Side-chain swaps in a nanobody against a Streptomyces regulator

The target was a winged helix-turn-helix transcriptional regulator from an unclassified Streptomyces, possibly just one domain of it. Its site spanned a helical face and a neighboring pair of strands joined by a loop.

Target sequence: MPEEVEEARRQMCRVLTTISGRWKMEILRLLNERTHRFGEFRHEIPQVTQHMLTKQLRELESDGLMDRTVYAEVSPRVESTLTDKARSP

Starting nanobody, numbered sequentially along its chain: QVQLQESGGGLVQPGGSLRLSCSASGSISRYDLMGWYRQALGKQRELVANITRSGNAAYIDSVKGRFTISRDNAKNMVYLQMNSLKPEDTAVYFCNAQRYGVDSDPPDDNYWGQGTQVTVSS

Modelled complex:
């Protein structure tokens, strides 16, 4: 296969790769504005169930688009933050 | 699943010091928080101190300045240095390991040791 045709095929595959899911897009938009706690997502997206929100956040973390940070406090606190990978175009 | 074993408890006079140790059966670097809790006779178990993987610690007000928590991830050990002990510190002290998901309540993993008795008597 000519090099130009092979590069075009690779480019086509990259274009077909998308971030899917209505909830993931909403979560990423919120994280692009600031760091969030779990309850803040529930407030901003009241139509999402707790189970679905947990699932979406875990998938974003697994995909490297979100980090979680646990703070040592008398009542421990978890915050979610957009990663550099997710900020890059 | 990690198993936690406490040691270093005992009887001490007011103003004395003790150092508690917690030995883990596996890597503690996977747990977001290691901690010490205590339960006095007739009371509910309460947090004393916890410490993150990177070494940031928190303490309840009644022990600030007197107790120091530390963790050695390489040796899978957690310590509680207890100075200026008071009779009110008398309790069973438990080592705890917690791993959190994206939600802070409840943790995804929450493991306890069997406890070690600390008695501060005048």
């Amino acid at each position: 296969m000519p090099e130009e045709v092979e590069e075009a095929r690779r480019q086509m595959c990259r274009v077909l790769t998308t971030i899917s899911g209505r909830w993931k897009m909403e979560i990423l938009r919120l994280l692009n504005e600031r760091t969030h706690r779990f309850g803040e997502f529930r407030h901003e997206i009241p139509q999402v169930t707790q189970h679905m929100l947990t699932k979406q956040l875990r998938e974003l973390e697994s995909d490297g688009l979100m980090d979680r940070t646990v703070y040592a406090e008398v009542s421990p606190r978890v915050e979610s933050t957009l990663t550099d990978k997710a900020r890059s175009p | 699943q990690v198993q936690l074993q406490e040691s270093g408890g005992g009887l001490v006079q007011p103003g004395g010091s003790l150092r508690l140790s917690c030995s883990a059966s596996g890597s503690i670097s996977r747990y977001d928080l290691m901690g010490w809790y205590r339960q006095a006779l007739g009371k509910q178990r309460e947090l004393v101190a916890n410490i993150t993987r990177s070494g940031n610690a928190a303490y309840i007000d009644s022990v600030k300045g007197r107790f120091t928590i530390s963790r050695d991830n390489a040796k899978n050990m957690v310590y509680l240095q207890m100075n200026s002990l008071k009779p009110e510190d008398t309790a069973v002290y438990f080592c705890n390991a917690q791993r959190y998901g994206v939600d802070s309540d409840p943790p995804d993993d929450n493991y306890w040791g069997q406890g070690t008795q600390v008695t501060v008597s005048s």

The helical face carried the target's Phe38, Thr54, Leu57, Arg58 and Glu61. The strands contributed Met66, Arg68, Val70, Tyr71 and Val78, and the loop ran from Ala72 to Pro76. The nanobody's CDR2 lay along that loop, CDR1 met the strands, and CDR3 reached across to the helices.

All structures and effects on binding were computed, and none was measured. Each step altered the current lead, initially the starting nanobody, and was compared with it. Swapped residues always belong to the binder.

Step 1 modeled Asp109 to Glu in CDR3, which appeared to leave binding about the same. Asp109 had no steady contact with the target, and the swap only lengthened an acidic side chain. The variant could not be placed with confidence, and the starting design remained the current lead.

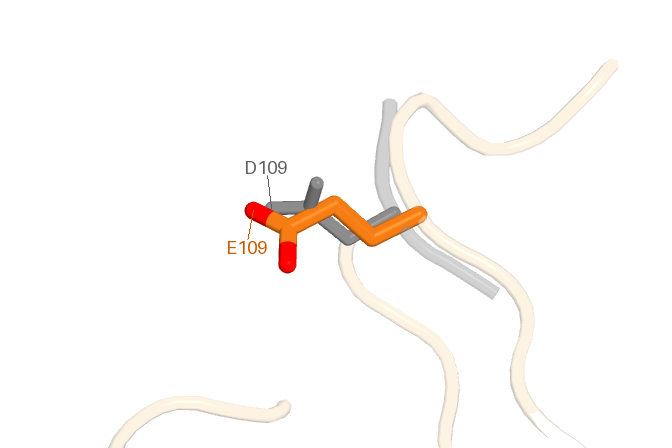
Asp109 to Glu, with the old side chain gray and the new one orange; target residues, blue in these close-ups, are too distant to be drawn here. Throughout, dashed lines are the polar contacts of just the one model drawn; the discussion ignores those that don't recur across predictions.

Step 2 combined Asp32 to Gln in CDR1, Thr52 to Met in CDR2 and Ser104 to Asp in CDR3, and predicted affinity was lower. Asp32 had formed a salt bridge with the target's Arg68, which neutral glutamine cannot do. Thr52 had touched the target's Ala72, and Ser104 its Val78. With no reliable structure for the variant, the lost charge was only one possible cause.

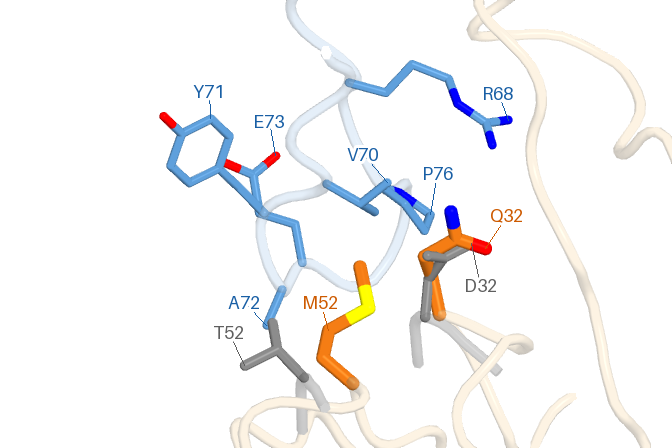
Thr52 to Met and Asp32 to Gln, near target Arg68, Val70 and Ala72.

With Asn56 to Gln in CDR2 at step 3, the binder outperformed the current lead in the prediction. Asparagine had only grazed the target's Ala72, whereas glutamine packed against it and hydrogen bonded to its backbone. One extra methylene apparently brought the amide within reach. Elsewhere, Thr52 gained contact with the target's Tyr71, and Val102 with its Arg58. This variant became the current lead.

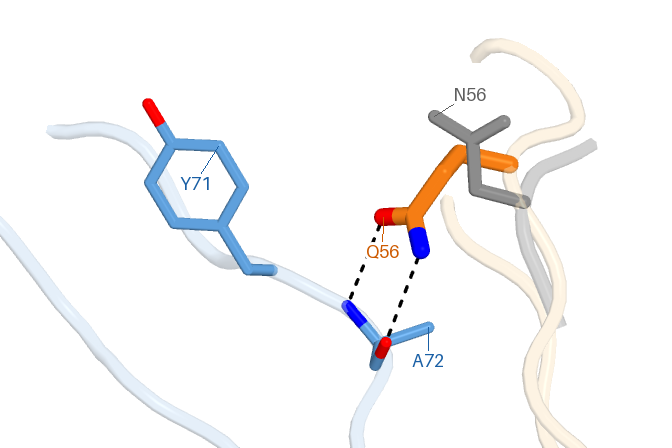
Asn56 to Gln, beside target Tyr71 and Ala72.

Step 4 modeled Asn50 to Arg in CDR2 with Gly101 to Lys and Asp108 to Tyr in CDR3, and binding appeared greatly impaired. Asn50 had rested on the target's Ala72 and hydrogen bonded to the backbone of its Glu73. Gly101 had skirted the target's Arg68, and Asp108 by now only brushed its Arg58. No trustworthy pose emerged, but crowding at the loop or a lysine near arginine could have been responsible.

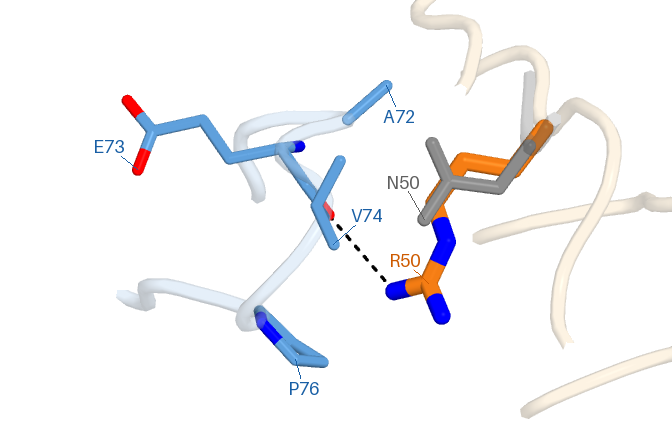
Asn50 to Arg, beside target Ala72, Glu73, Val74 and Pro76.

Step 5 paired Asp32 to Tyr with Tyr100 to Phe in CDR3, and computed affinity was far lower. Tyr100 had covered the target's Val70, Pro76 and Val78 while its backbone hydrogen bonded to Arg68. Phenylalanine kept the ring, so the removal of Asp32's charge was the likelier suspect, although the variant's position was too uncertain to confirm this.

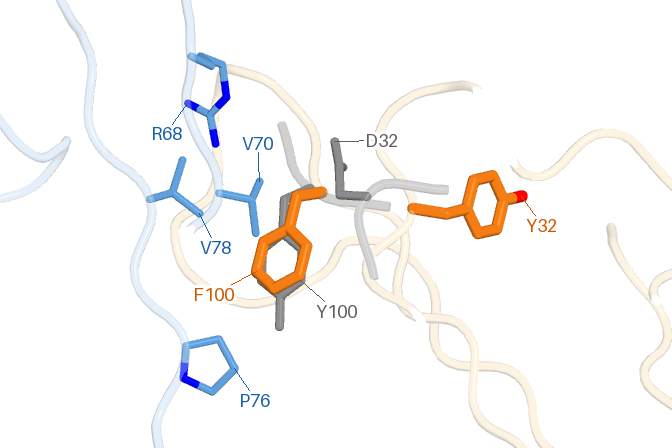
Tyr100 to Phe and Asp32 to Tyr, with target Arg68, Val70, Pro76 and Val78.

With Tyr31 to Phe in CDR1, Gln56 to Asn and Pro106 to Asp in CDR3 at step 6, the binder was predicted to fall far short of the current lead. Neither Tyr31 nor Pro106 had held a steady contact, and no dependable complex was obtained. Reversing step 3 probably cost something, but losing the proline might also have loosened CDR3.

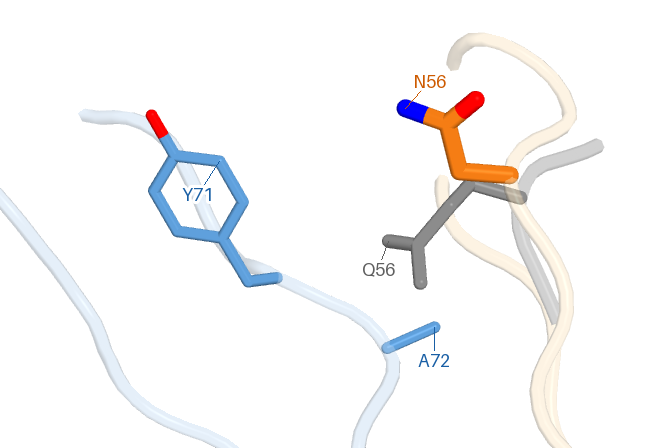
Gln56 to Asn, beside target Tyr71 and Ala72.

Step 7 modeled Leu33 to Val in CDR1 with Asn50 to Thr and Ala58 to Tyr in CDR2, which appeared to weaken binding severely. All three original residues had touched the target's Ala72, with Leu33 also reaching Val70 and Pro76. The new contacts were unresolved, but shortening two side chains and enlarging a third may have spoiled the fit around the loop.

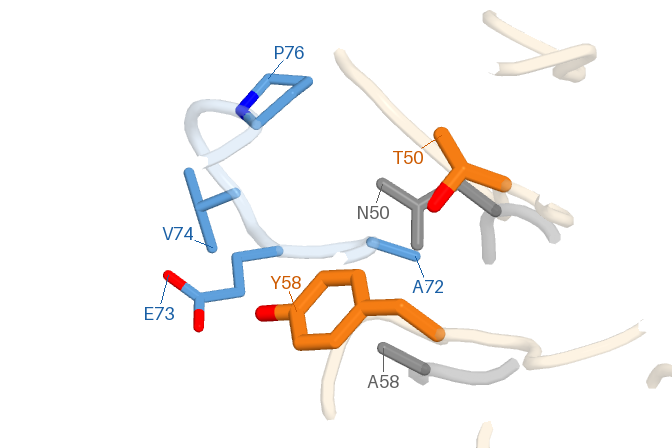
Ala58 to Tyr and Asn50 to Thr, along target Ala72, Glu73, Val74 and Pro76.

At step 8, the predicted affinity of the Tyr59 to His variant was about the same as the current lead's. This CDR2 tyrosine had only glanced off the target's Val74, and histidine made no lasting contact. Little seemed to depend on this peripheral ring, and the swap was not kept.

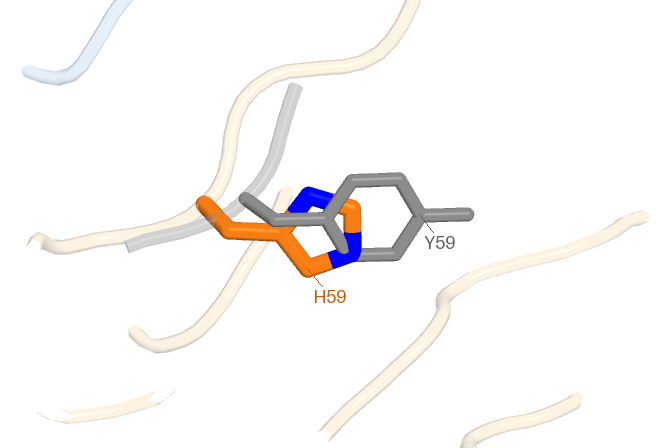
Tyr59 to His, with no target residue near enough to draw.

With Tyr100 to His at step 9, the binder underperformed the current lead in the model. Histidine kept the backbone hydrogen bond to the target's Arg68 and still touched Val70, Pro76 and Val78, though the binder's Val102 lost contact with the target's Arg58. A smaller, more polar ring presumably suited that hydrophobic patch less well, even with the same neighbors.

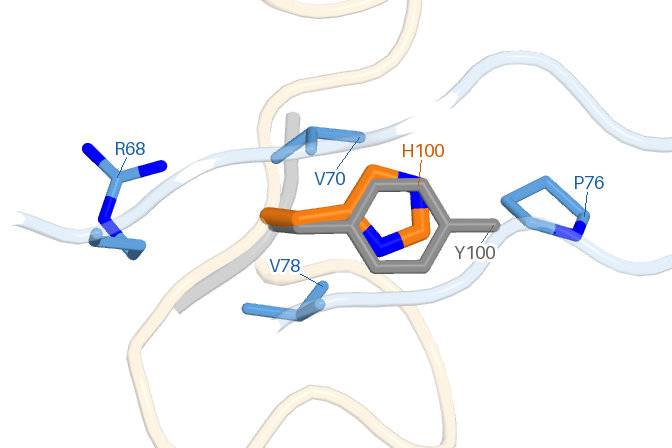
Tyr100 to His, with target Arg68, Val70, Pro76 and Val78.

Step 10 modeled Asp32 to Thr, Ala57 to Phe in CDR2 and Asp103 to Pro in CDR3, and binding appeared much weaker. Ala57 had been marginal to the interface, but Asp103 had packed against the target's Phe38 and hydrogen bonded to its Gln50. Threonine could not preserve Asp32's salt bridge, and proline would constrain CDR3. The variant had no credible pose to help separate these effects.

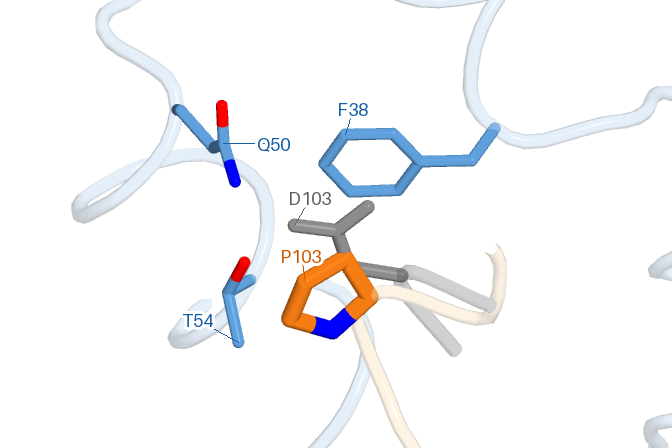
Asp103 to Pro, near target Phe38, Gln50 and Thr54.

At step 11, the Tyr100 to Gly variant's computed affinity was far below the current lead's. Its placement was uncertain, but glycine had no side chain to cover the target's Val70, Pro76 and Val78, and it would make CDR3 more flexible. Either could explain the drop.

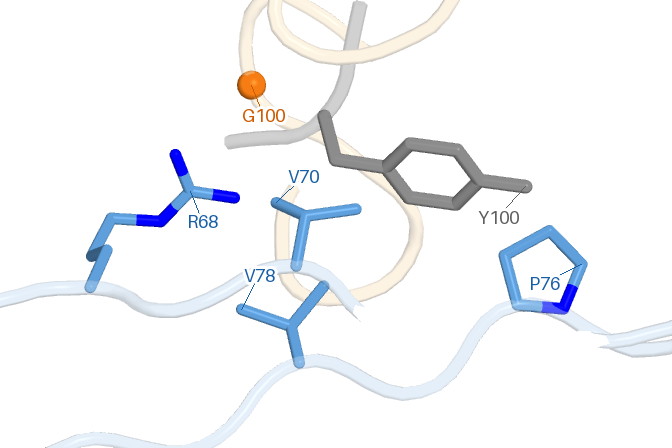
Tyr100 to Gly, with target Arg68, Val70, Pro76 and Val78.

With Tyr100 to Glu at step 12, the binder was predicted to trail the current lead by a wide margin, and no reliable structure resulted. An acid might seem a good partner for the target's Arg68, but Tyr100 had bonded to that residue through its backbone. Its side chain had faced nonpolar surface, where burying a charge is costly.

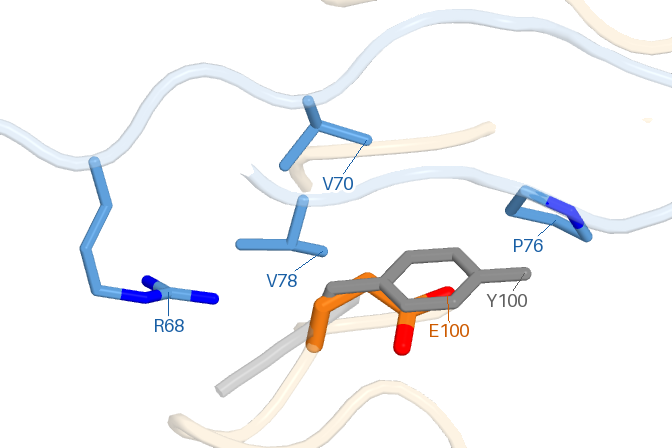
Tyr100 to Glu, with target Arg68, Val70, Pro76 and Val78.

Step 13 modeled Asn50 to Tyr alone, and it appeared to impair binding greatly. Asparagine had fitted against the target's Ala72 while bonding to the Glu73 backbone. The variant could not be positioned reliably, but a bulky ring probably could not reproduce that close polar fit, consistent with the earlier variants carrying arginine or threonine here.

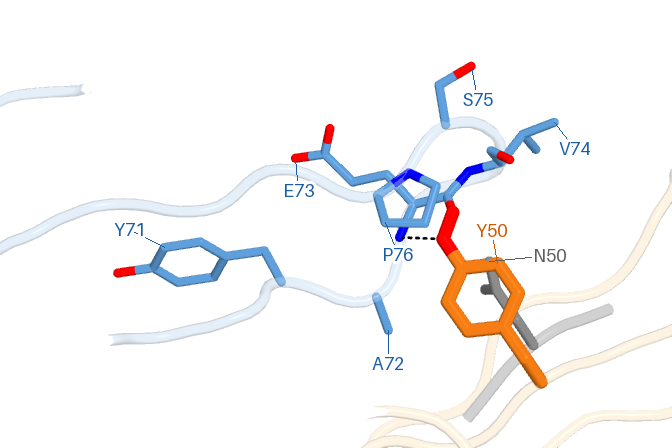
Asn50 to Tyr, beside the target stretch from Tyr71 to Pro76.

Step 14 joined Leu33 to Ala with Tyr59 to Asn, and predicted affinity was much lower, with no dependable pose. Since position 59 had tolerated histidine, suspicion fell mainly on position 33, where alanine was probably too short to span the target's Val70, Ala72 and Pro76.

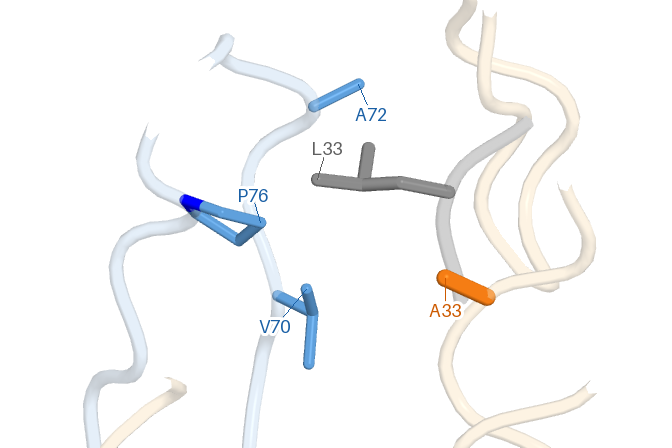
Leu33 to Ala, facing target Val70, Ala72 and Pro76.

With Leu33 to Tyr and Ser104 to Ile at step 15, the binder did worse than the current lead in the prediction. Both swaps added bulk at existing contacts, one against the target's loop and the other against its Val78. Crowding was plausible at either, but the modeled complex was too uncertain to say.

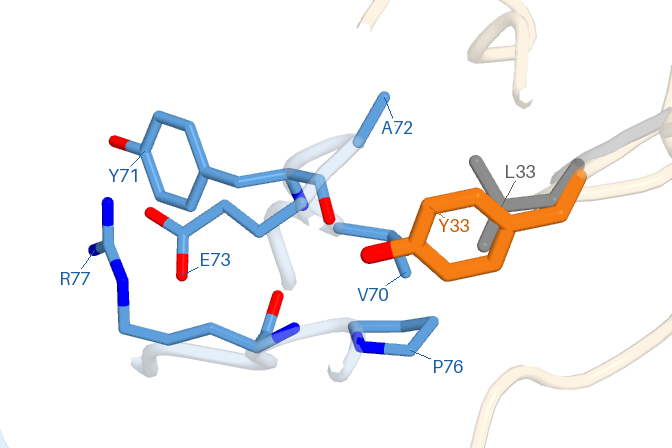
Leu33 to Tyr, with the variant laid onto the earlier design's pose, near target Val70, Ala72 and Pro76.

Step 16 modeled Val102 to Tyr in CDR3, which appeared to enhance binding. Valine had touched the target's Thr54, Leu57 and Arg58. Tyrosine gave up Thr54, kept the other two, and extended to Phe38, Glu61, Met66 and Arg68, forming a hydrogen bond with Glu61. The space between helices and strand evidently had room for a ring with a polar tip. This became the current lead.

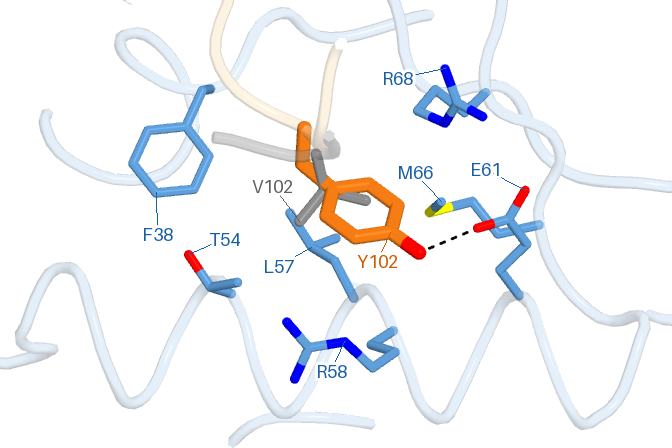
Val102 to Tyr, among target Phe38, Thr54, Leu57, Arg58, Glu61, Met66 and Arg68.

Step 17 combined Thr52 to Val with Ala57 to Asn, and computed affinity was higher. Valine packed against the target's Tyr71 and Ala72 as threonine had, Asn57 stayed at the fringe, and Leu33 lost contact with the target's Val70. These contacts did not explain the gain, though a methyl in place of a hydroxyl might suit that surface. Both swaps were carried forward.

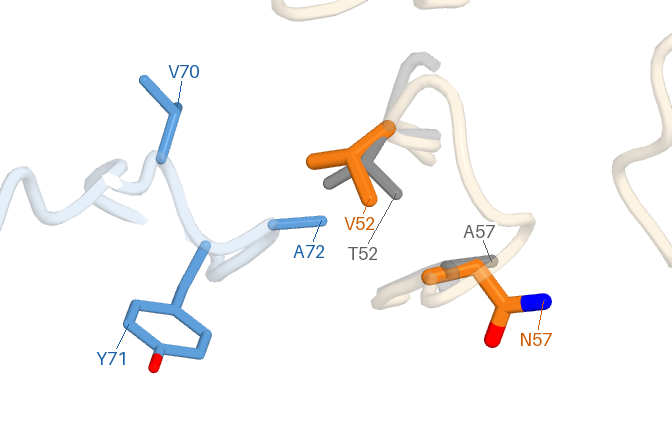
Thr52 to Val and Ala57 to Asn, near target Val70, Tyr71 and Ala72.

With Gly101 to Ala and Ser104 to Phe at step 18, the binder was predicted to underperform the current lead badly. Phe104 met the target's Phe38 and Gln50 instead of Val78. Ala101 took over the backbone hydrogen bond to Arg68 and the packing on Val70, while Tyr100 lost both, along with Pro76. Tyr100 and Tyr102 made new contacts with the target's Arg58, and Val52 with its Val70. CDR3 seemed to have shifted, and the new contacts apparently did not make up for displacing Tyr100.

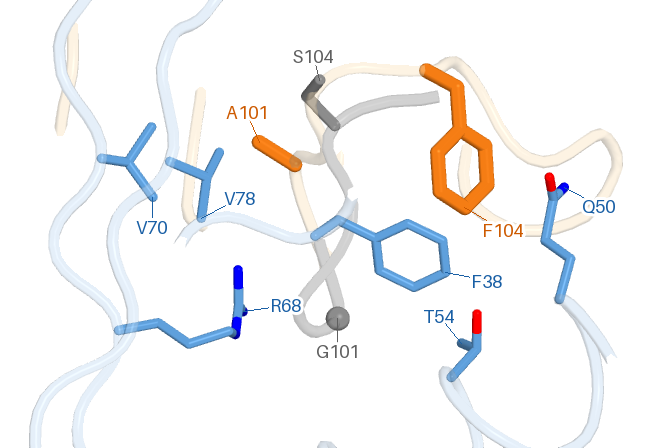
Ser104 to Phe and Gly101 to Ala, with the old binder laid onto the new pose, near target Phe38, Gln50, Arg68, Val70 and Val78.

Step 19 modeled Ala58 to Thr, Gln98 to Met in CDR3 and Tyr100 to Phe, and together they appeared to strengthen binding. Ala58 had packed against the target's Ala72 and Glu73, whereas threonine hydrogen bonded to the Ala72 backbone and touched Glu73 and Val74. Gln98 had brushed the target's Pro76, and methionine made no steady contact. Phe100 still covered Val70, Pro76 and Val78, without the backbone bond to Arg68. Val52 also reached the target's Val70, and Ser104 bonded to its Pro76 backbone. No single swap could be credited, and all were kept.

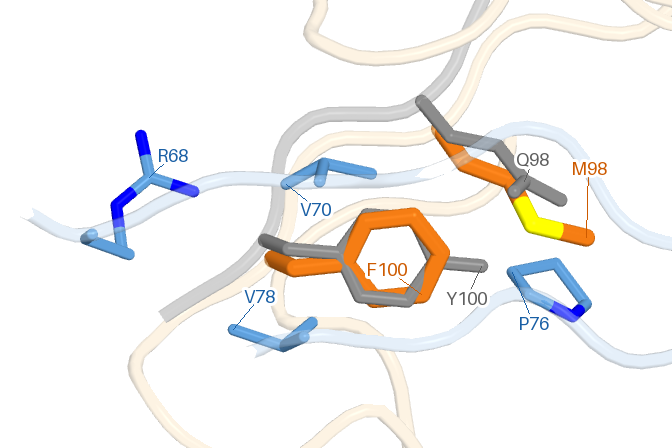
Tyr100 to Phe and Gln98 to Met, with target Arg68, Val70, Pro76 and Val78.

That variant was the best overall, with a confidently modeled interface and far better predicted binding than the start. It carried Thr52 to Val, Asn56 to Gln, Ala57 to Asn, Ala58 to Thr, Gln98 to Met, Tyr100 to Phe and Val102 to Tyr.

Final sequence: QVQLQESGGGLVQPGGSLRLSCSASGSISRYDLMGWYRQALGKQRELVANIVRSGQNTYIDSVKGRFTISRDNAKNMVYLQMNSLKPEDTAVYFCNAMRFGYDSDPPDDNYWGQGTQVTVSS

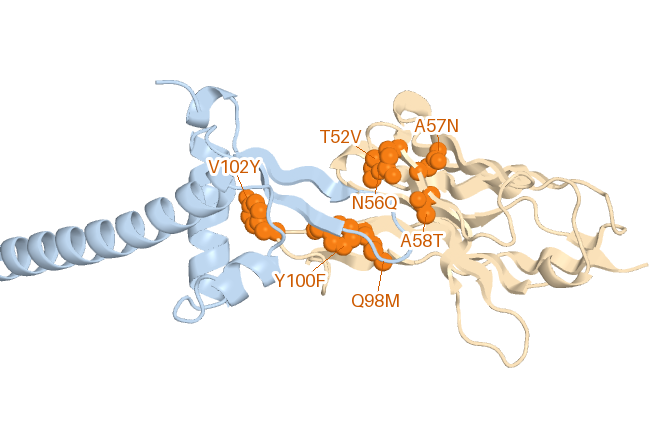
The final complex, with the target pale blue, the binder pale orange and the side chains that differ from the start as orange spheres.

For this target, the predictions favored two aromatic anchors in CDR3: phenylalanine or tyrosine at position 100 over the target's Val70, Pro76 and Val78, and tyrosine at 102 reaching its Glu61. Along the target's loop, they favored neutral polar side chains that could bond to the backbone, namely Asn50, Gln56 and Thr58, supported by nonpolar Leu33, Leu47 and Val52. They also favored keeping Asp32 opposite the target's Arg68, although the evidence for Asp32, Leu33, Val52 and Thr58 came from combined swaps.

The predictions argued against glycine, an acid or a small polar ring at position 100, and against a bulky ring at 50. More tentatively, they disfavored resizing Leu33 or enlarging Gly101 and Ser104. Added bulk paid off most clearly where a side chain could reach new surface while the existing anchors stayed in place.